The binder covers a mostly helical surface of human C11orf68, where a stretch near the N-terminus, a helix further along the chain and a later segment running into a loop lie together. The structures and outcomes here all come from computation, and none has been measured.

Target sequence: EDGFTAEHLAAEAMAADMDPWLVFDARTTPATELDAWLAKYPPSQVTRYGDPGSPNSEPVGWIAVYGQGYSPNSGDVQGLQAAWEALQTSGRPITPGTLRQLAITHHVLSGKWLMHLAPGFKLDHAWAGIARAVVEGQLQVAKVSPRAKEGGRQVICVYTDDFTDRLGVLEADSAIRAAGIKCLLTYKPDVYTYLGIYRANRWHLCPTLYESRFQLGGSARGSRVLDRANNVELT

Starting minibinder, 97 residues: DPEEKEELIEKLIELIRRALERARRLAEEGRVDEAKWLLIKARIIAYIYAEMTGDPELVREVMREAVEILREIAEKTGDPKAEEALKLAEEVLKSVE

The predicted pose of the binder on its target:
């Protein structure tokens, strides 16, 4: 009955992608301006469609921070999609290994850690910590959804360059935890997004590759990370 | 819930329309990279639709529209990226028709 929740969220994300974004770009903006920008545009107060009394008068799809070293590279997404069509008509099995190989072949390697938080101080504080980590160079790029009219949970996405680089993904997890974030994180490679593959799919693929749970008392990381595809703890 | 599914289907169709319309306007302006990205997005949305409905026809329709838009961009700009994208799109469309 409600098995389309992921598809609804995907549709909202796609709509948001086509609307204007509010961006702090460290490549062109001094780091000393970040705190004023964060105070002006807290994600719990920036409204999706520019409600009266909000800091924005126009629709905002995403609020984003680009780090000084951020170099966007989505890879060969069109070629990825073409190969996906050919694969689907070939009769060959479609497995997690198949998707990994398509991503590698077409250099569509980015992915993201996701966290979901209710609007309010917790969300705004978490976003500010992430934004500072991006500007300081511990993370490369992050975005957060604006406040919806219904007031549901908002999402922070923290991007990494290469989901096959396990060490790099784990380093991003560590940087998120160092920013004081204690909620559950899930990691999704962008290849699944570009092929429209969400939780309910006919191939029974799991787009969530890793889960990270905050853990005090571990030696180095501050988190426990599970590889969901292989059911193996990485930490 | 059939009512929720129908509402989502209508939303997906409208998002595709918005993406294709904007891509066509960008093509008219010669803005190749922006138009190409919107065509990619429209195709993603069509994939979601096809998975929900079991009907791949909308993916084919989006691919046909993308070919038309890419042809316009390639003709106006001569951009090798647009020409490569067009060739790939035509090959894929022929293989599924």
């Amino acid at each position: 009955e409600d098995g389309f929740t992921a598809e609804h969220l995907a549709a909202e994300a796609m709509a948001a992608d086509m609307d204007p974004w509010l961006v702090f770009d460290a490549r062109t903006t001094p780091a000393t301006e970040l705190d004023a920008w964060l105070a002006k545009y807290p994600p719990s107060q920036v409204t999706r469609y520019g409600d009266p009394g909000s800091p924005n008068s126009e629709p905002v799809g995403w609020i984003a921070v680009y780090g000084q070293g951020y170099s966007p590279n989505s890879g060969d997404v069109q070629g990825l999609q073409a190969a996906w069509e050919a694969l689907q008509t070939s009769g060959r099995p479609i497995t997690p290994g198949t998707l990994r190989q398509l991503a590698i072949t077409h250099h569509v390697l980015s992915g993201k850690w996701l966290m979901h938080l209710a609007p309010g101080f917790k969300l705004d504080h978490a976003w500010a910590g992430i934004a500072r980590a991006v500007v300081e160079g511990q993370l490369q790029v992050a975005k957060v959804s604006p406040r919806a009219k219904e007031g549901g949970r908002q999402v922070i996405c923290v991007y990494t360059d290469d989901f096959t680089d396990r060490l790099g993904v784990l380093e991003a997890d560590s940087a998120i935890r160092a920013a004081g974030i204690k909620c559950l994180l899930t990691y999704k490679p962008d290849v699944y997004t570009y092929l429209g593959i969400y939780r309910a799919n006919r191939w029974h693929l799991c787009p969530t590759l890793y889960e990270s749970r905050f853990q005090l008392g571990g030696s180095a990381r501050g988190s426990r990370v599970l590889d969901r595809a292989n059911n193996v703890e990485l930490t | 819930d059939p009512e929720e599914k129908e509402e989502l289907i209508e939303k997906l169709i409208e998002l595709i329309r918005r993406a294709l319309e904007r891509a066509r306007r960008l093509a008219e302006e010669g803005r190749v990279d922006e138009a190409k990205w919107l065509l990619i997005k429209a195709r993603i949305i069509a994939y979601i639709y096809a998975e929900m409905t079991g009907d791949p026809e909308l993916v084919r329709e989006v691919m046909r529209e993308a070919v038309e838009i890419l042809r316009e961009i390639a003709e106006k700009t001569g951009d090798p990226k647009a020409e490569e994208a067009l060739k790939l799109a035509e090959e894929v469309l022929k293989s599924v028709e």

Binder helix 1 lies along the target from F4 to D19, helix 2 crosses the middle of the site, and helix 4 meets target Q78, A82 and E85. Each variant is made from the template, the best binder up to that point.

The first variant combines R43→L and V92→A. R43, on helix 2, rests against target Q81, and V92, on helix 4, against target A82 and E85. The pair is predicted to enhance affinity and becomes the template. Leucine keeps the contact with target Q81, alanine keeps target A82, and binder M63 now reaches target E85. A smaller residue at 92 may let the helices settle together, though the two edits cannot be separated here.

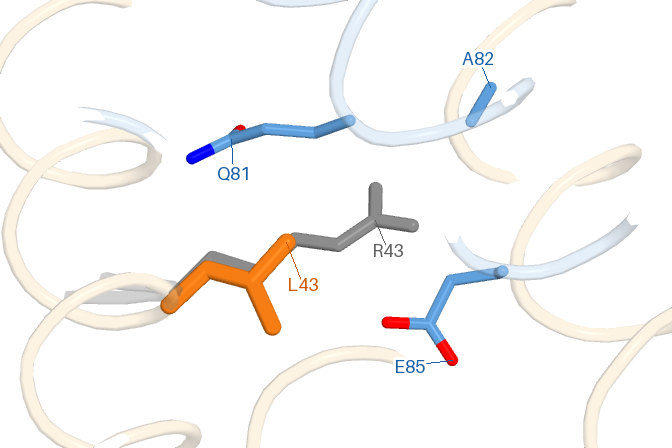
R43→L near target Q81, A82 and E85, with the old side chain gray, the new one orange and target residues blue. Here and below, any dashes link polar atoms that lie close in one sampled model; the text follows the consensus of the predictions, so the two can differ.

L43→R and A92→K replace those same neighbours of target Q81 and A82. This binder is modelled to engage less tightly than the template. R43 forms a salt bridge with target E85 and K92 still meets target A82, but binder I48, E51 and M63 lose contacts. The long lysine may fit poorly where the helices meet.

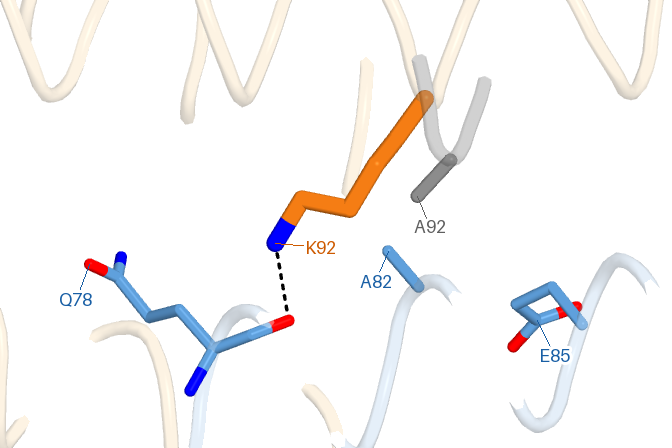
A92→K beside target Q78, A82 and E85.

R22→L changes a helix 1 residue that hydrogen-bonds to the backbone of target M18, and V59→Y a helix 3 residue that grazes target E85. Predicted binding worsens sharply. Leucine's side chain cannot make that hydrogen bond, and although Y59 makes one to target Q81, binder K11, W37 and L38 lose their hold on target E12, Y194 and M18, respectively. Either the missing anchor or the bulky tyrosine could be shifting the binder.

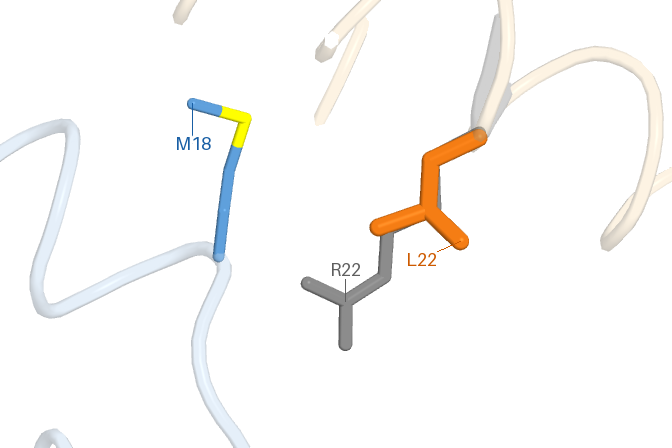
R22→L beside target M18, with the old binder laid onto the new pose.

Next, L43→R, against target Q81, comes with A85→R, at a helix 4 residue with a backbone hydrogen bond to target Q78. The combination is about neutral for predicted affinity, so the template stays. R43 pairs with target E85, and R85 keeps the backbone bond while leaning on target Q78. Lost contacts with target G196 and Y198 may offset these gains.

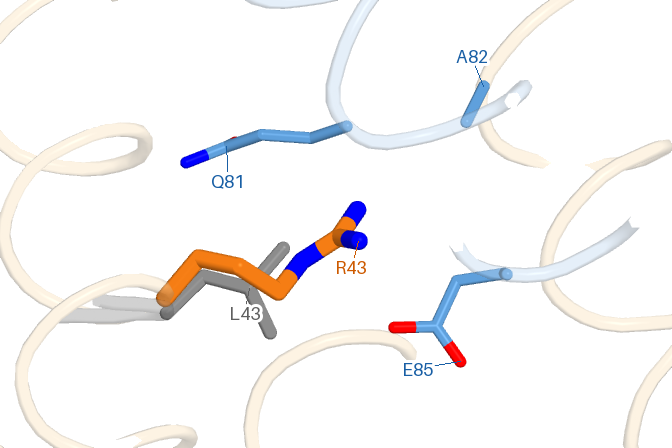
L43→R beside target Q81, A82 and E85.

L43→M alone replaces the leucine lying against target Q81. The binder is expected to engage slightly less tightly than the template. Methionine only brushes target Q81 and E85, and binder A85 loses its bond to target Q78. A flexible side chain with no charge to hold it may sit less securely here.

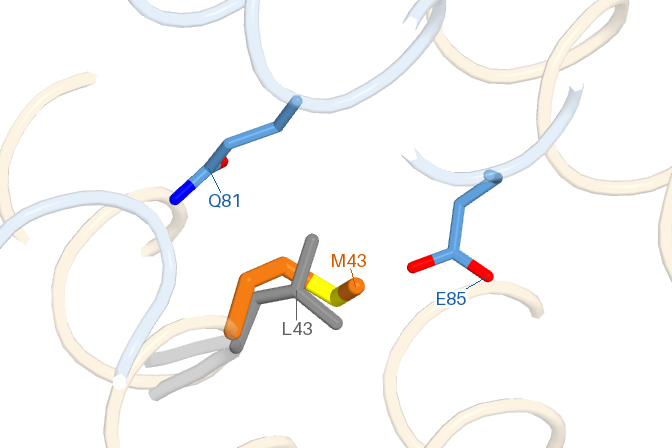
L43→M beside target Q81 and E85.

L43→R is then paired with M63→L on helix 3, where the outgoing residues touch target Q81 and E85, respectively. Predicted binding improves, and both edits enter the template. R43 hydrogen-bonds to the side chain and backbone of target Q81 and forms a salt bridge with target E85, which L63 hardly reaches. The shorter leucine may leave arginine room to settle among these polar partners.

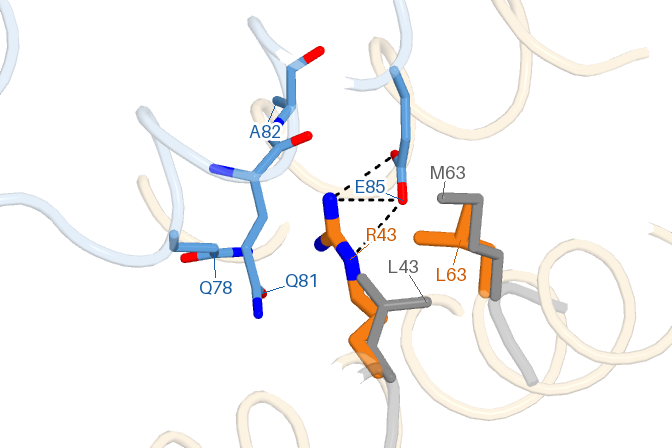
L43→R and M63→L with target Q78, Q81, A82 and E85.

L63→M and A89→I, the latter on helix 4, alter residues that only skim target E85 and Q78. Together they leave computed affinity about level and are not kept. M63 regains target E85, I89 finds no lasting partner, and binder A85 loses its backbone bond. Small gains and losses appear to cancel.

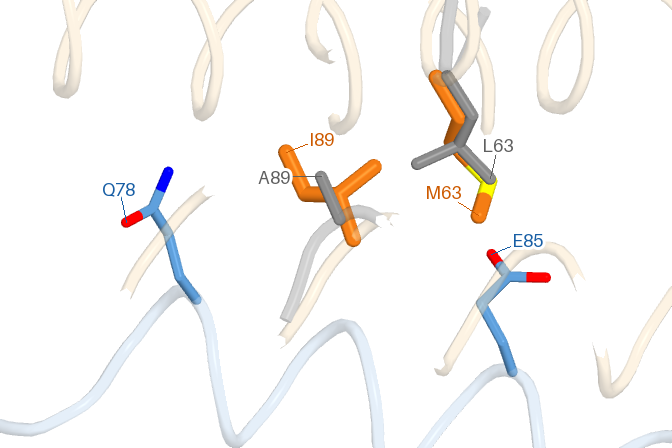
L63→M and A89→I with target Q78 and E85.

Another variant joins L63→M, at the fringe of target E85, with A92→R, where alanine sits against target A82. It is predicted to engage less tightly than the template. R92 spreads across target Q78 and A82, while binder A85 and L88 lose target Q78 and R43 loses its bond to the target Q81 backbone. Since M63 was tolerated in the previous variant, the bulk at 92 is the likelier cause.

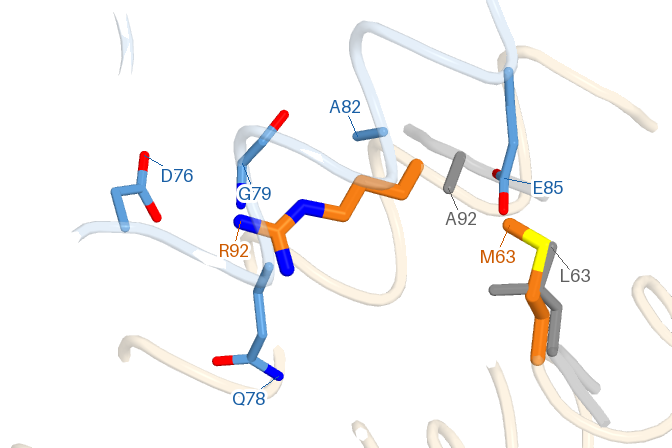
A92→R and L63→M with target D76, Q78, G79, A82 and E85.

L39→M, L63→I and A92→K come together. L39, on helix 2, has no stable target contact, L63 grazes target E85, and A92 meets target A82. Modelled binding worsens. M39 and I63 add nothing at the interface, and although K92 gains a salt bridge to target E85, the contacts lost with R92 are lost again. This suggests that a complementary charge does not repay the cost of a long side chain here.

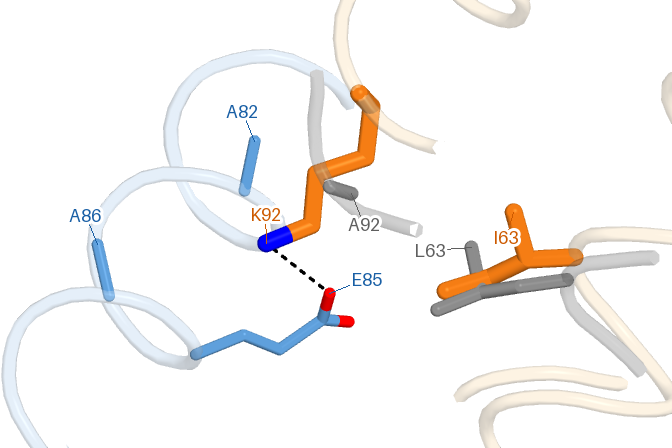
A92→K and L63→I with target A82, E85 and A86.

L63→M and A66→S both fall on helix 3, where L63 lightly touches target E85 and A66 has no steady partner on the target. The pair slightly enhances predicted affinity and is carried forward. M63 lies against target E85 again, S66 stays off the target, and a few contacts elsewhere loosen. The contacts do not explain the gain.

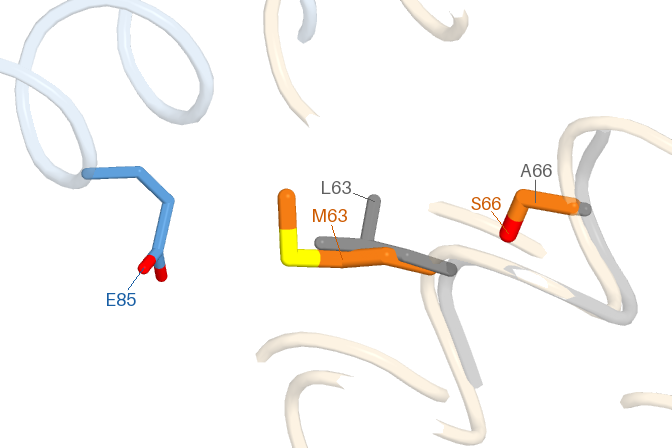
L63→M and A66→S with target E85.

Y49→L, on helix 2, and S66→A change residues that make no persistent contact with the target. This binder is expected to engage about as tightly as the template, which is retained. Neither new residue engages the target either, which may be why little changes, although binder D1 now meets target D2.

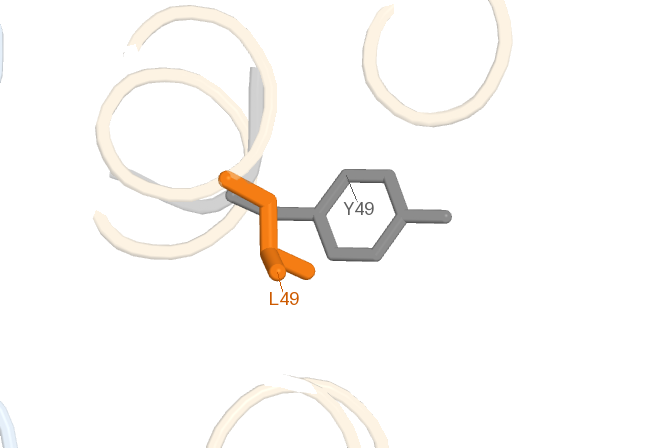
Y49→L, with no target residue close enough to draw.

S66→A next accompanies L70→Q on helix 3. The serine is off the interface, and the leucine just reaches target Q78. Computed binding worsens slightly. Q70 remains peripheral, binder K36 and I40 pick up target Q78, and A85 loses its bond to it. A polar replacement for leucine may disturb the binder's own packing, though losing the serine could also contribute.

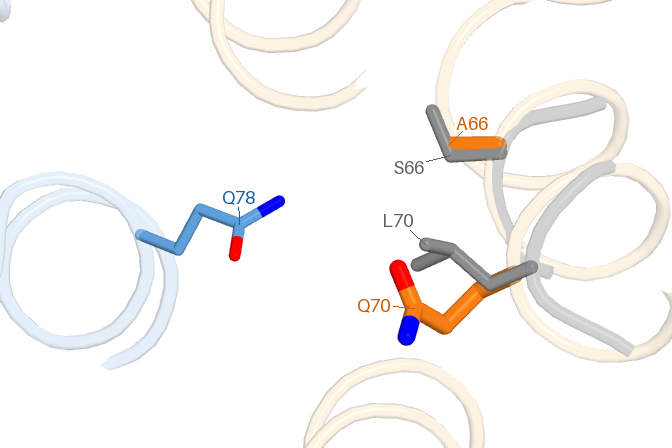
L70→Q and S66→A with target Q78.

On helix 4, L88→I changes a residue resting on target Q78, and S95→A one that skirts target E85, A86 and T89. The edits are roughly neutral for predicted affinity and are not adopted. Isoleucine keeps target Q78 and alanine stays at the margin, so these conservative changes seem to preserve the fit.

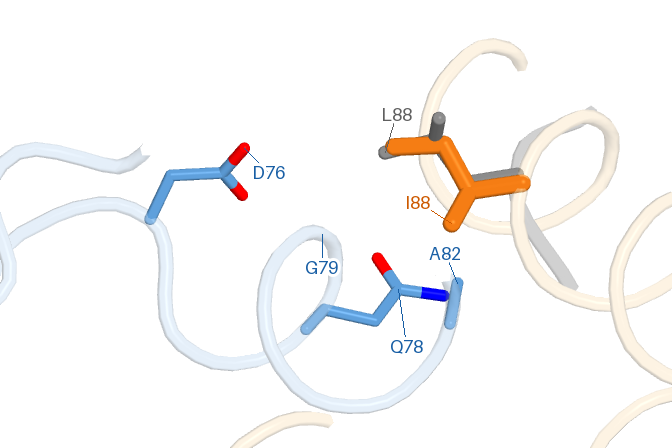
L88→I beside target D76, Q78, G79 and A82.

S66→A, away from the target, is combined with A85→K, at the alanine with the backbone bond to target Q78. In the prediction, this binder probably engages less tightly than the template. K85 keeps the bond and adds contact with target Q78, so the contacts offer no clear reason for a decline.

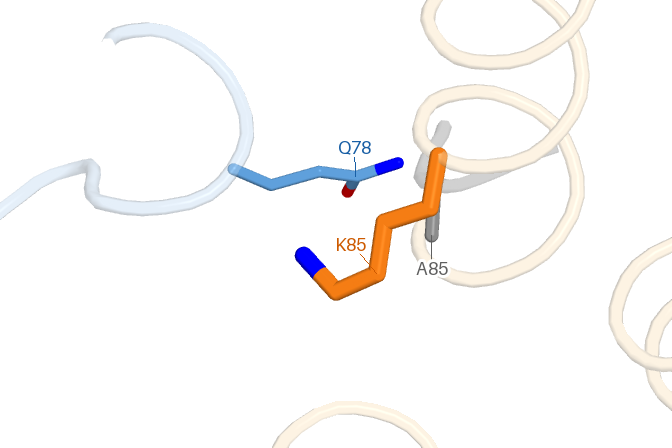
A85→K beside target Q78.

The best design overall is the template produced by L63→M and A66→S. With positions 43 and 63 back at their original residues, it differs from the start only by A66→S and V92→A, yet its predicted binding is far better and its interface is modelled with confidence.

Final sequence: DPEEKEELIEKLIELIRRALERARRLAEEGRVDEAKWLLIKARIIAYIYAEMTGDPELVREVMRESVEILREIAEKTGDPKAEEALKLAEEALKSVE

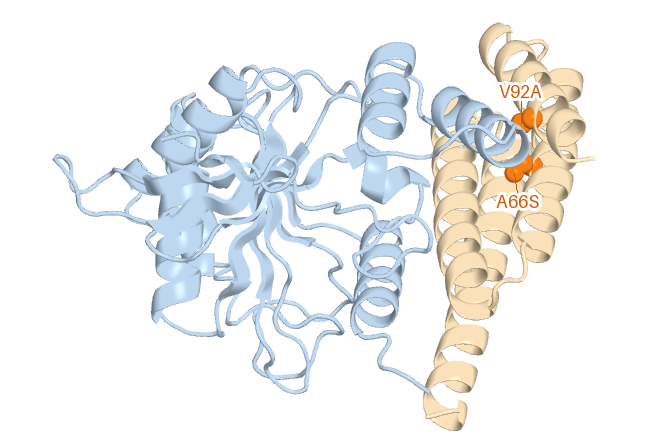
The final complex, with the target pale blue, the binder pale orange and the changed side chains, S66 and A92, as orange spheres.

The predictions favor a binder with a hydrophobic centre and polar anchors around it. On helix 2, W37, L38, I40, I44, I45 and I48 cover target M14, M18, V77, Y194 and Y198, while Y47 lies against target W84 and L195 and hydrogen-bonds to target E85. Binder L8 and L15 cover the target's N-terminal helix, and K11, K41 and E51 pair with target E12, D17 and R202. These positions were never edited, so their roles rest on the modelled structure alone.

Among the edited positions, the predictions favor a small residue at 92 against target A82, and arginine at 43 beside target Q81 and E85, although leucine also serves there. Methionine or leucine suits 63, leucine or isoleucine suits 88, and serine at 66 may help a little. They disfavor lysine or arginine at 92, mildly disfavor methionine at 43, and give no reason to add a positive charge at 85 or glutamine at 70. The combination most to avoid is losing R22, with its bond to the target M18 backbone, while placing a bulky tyrosine at 59.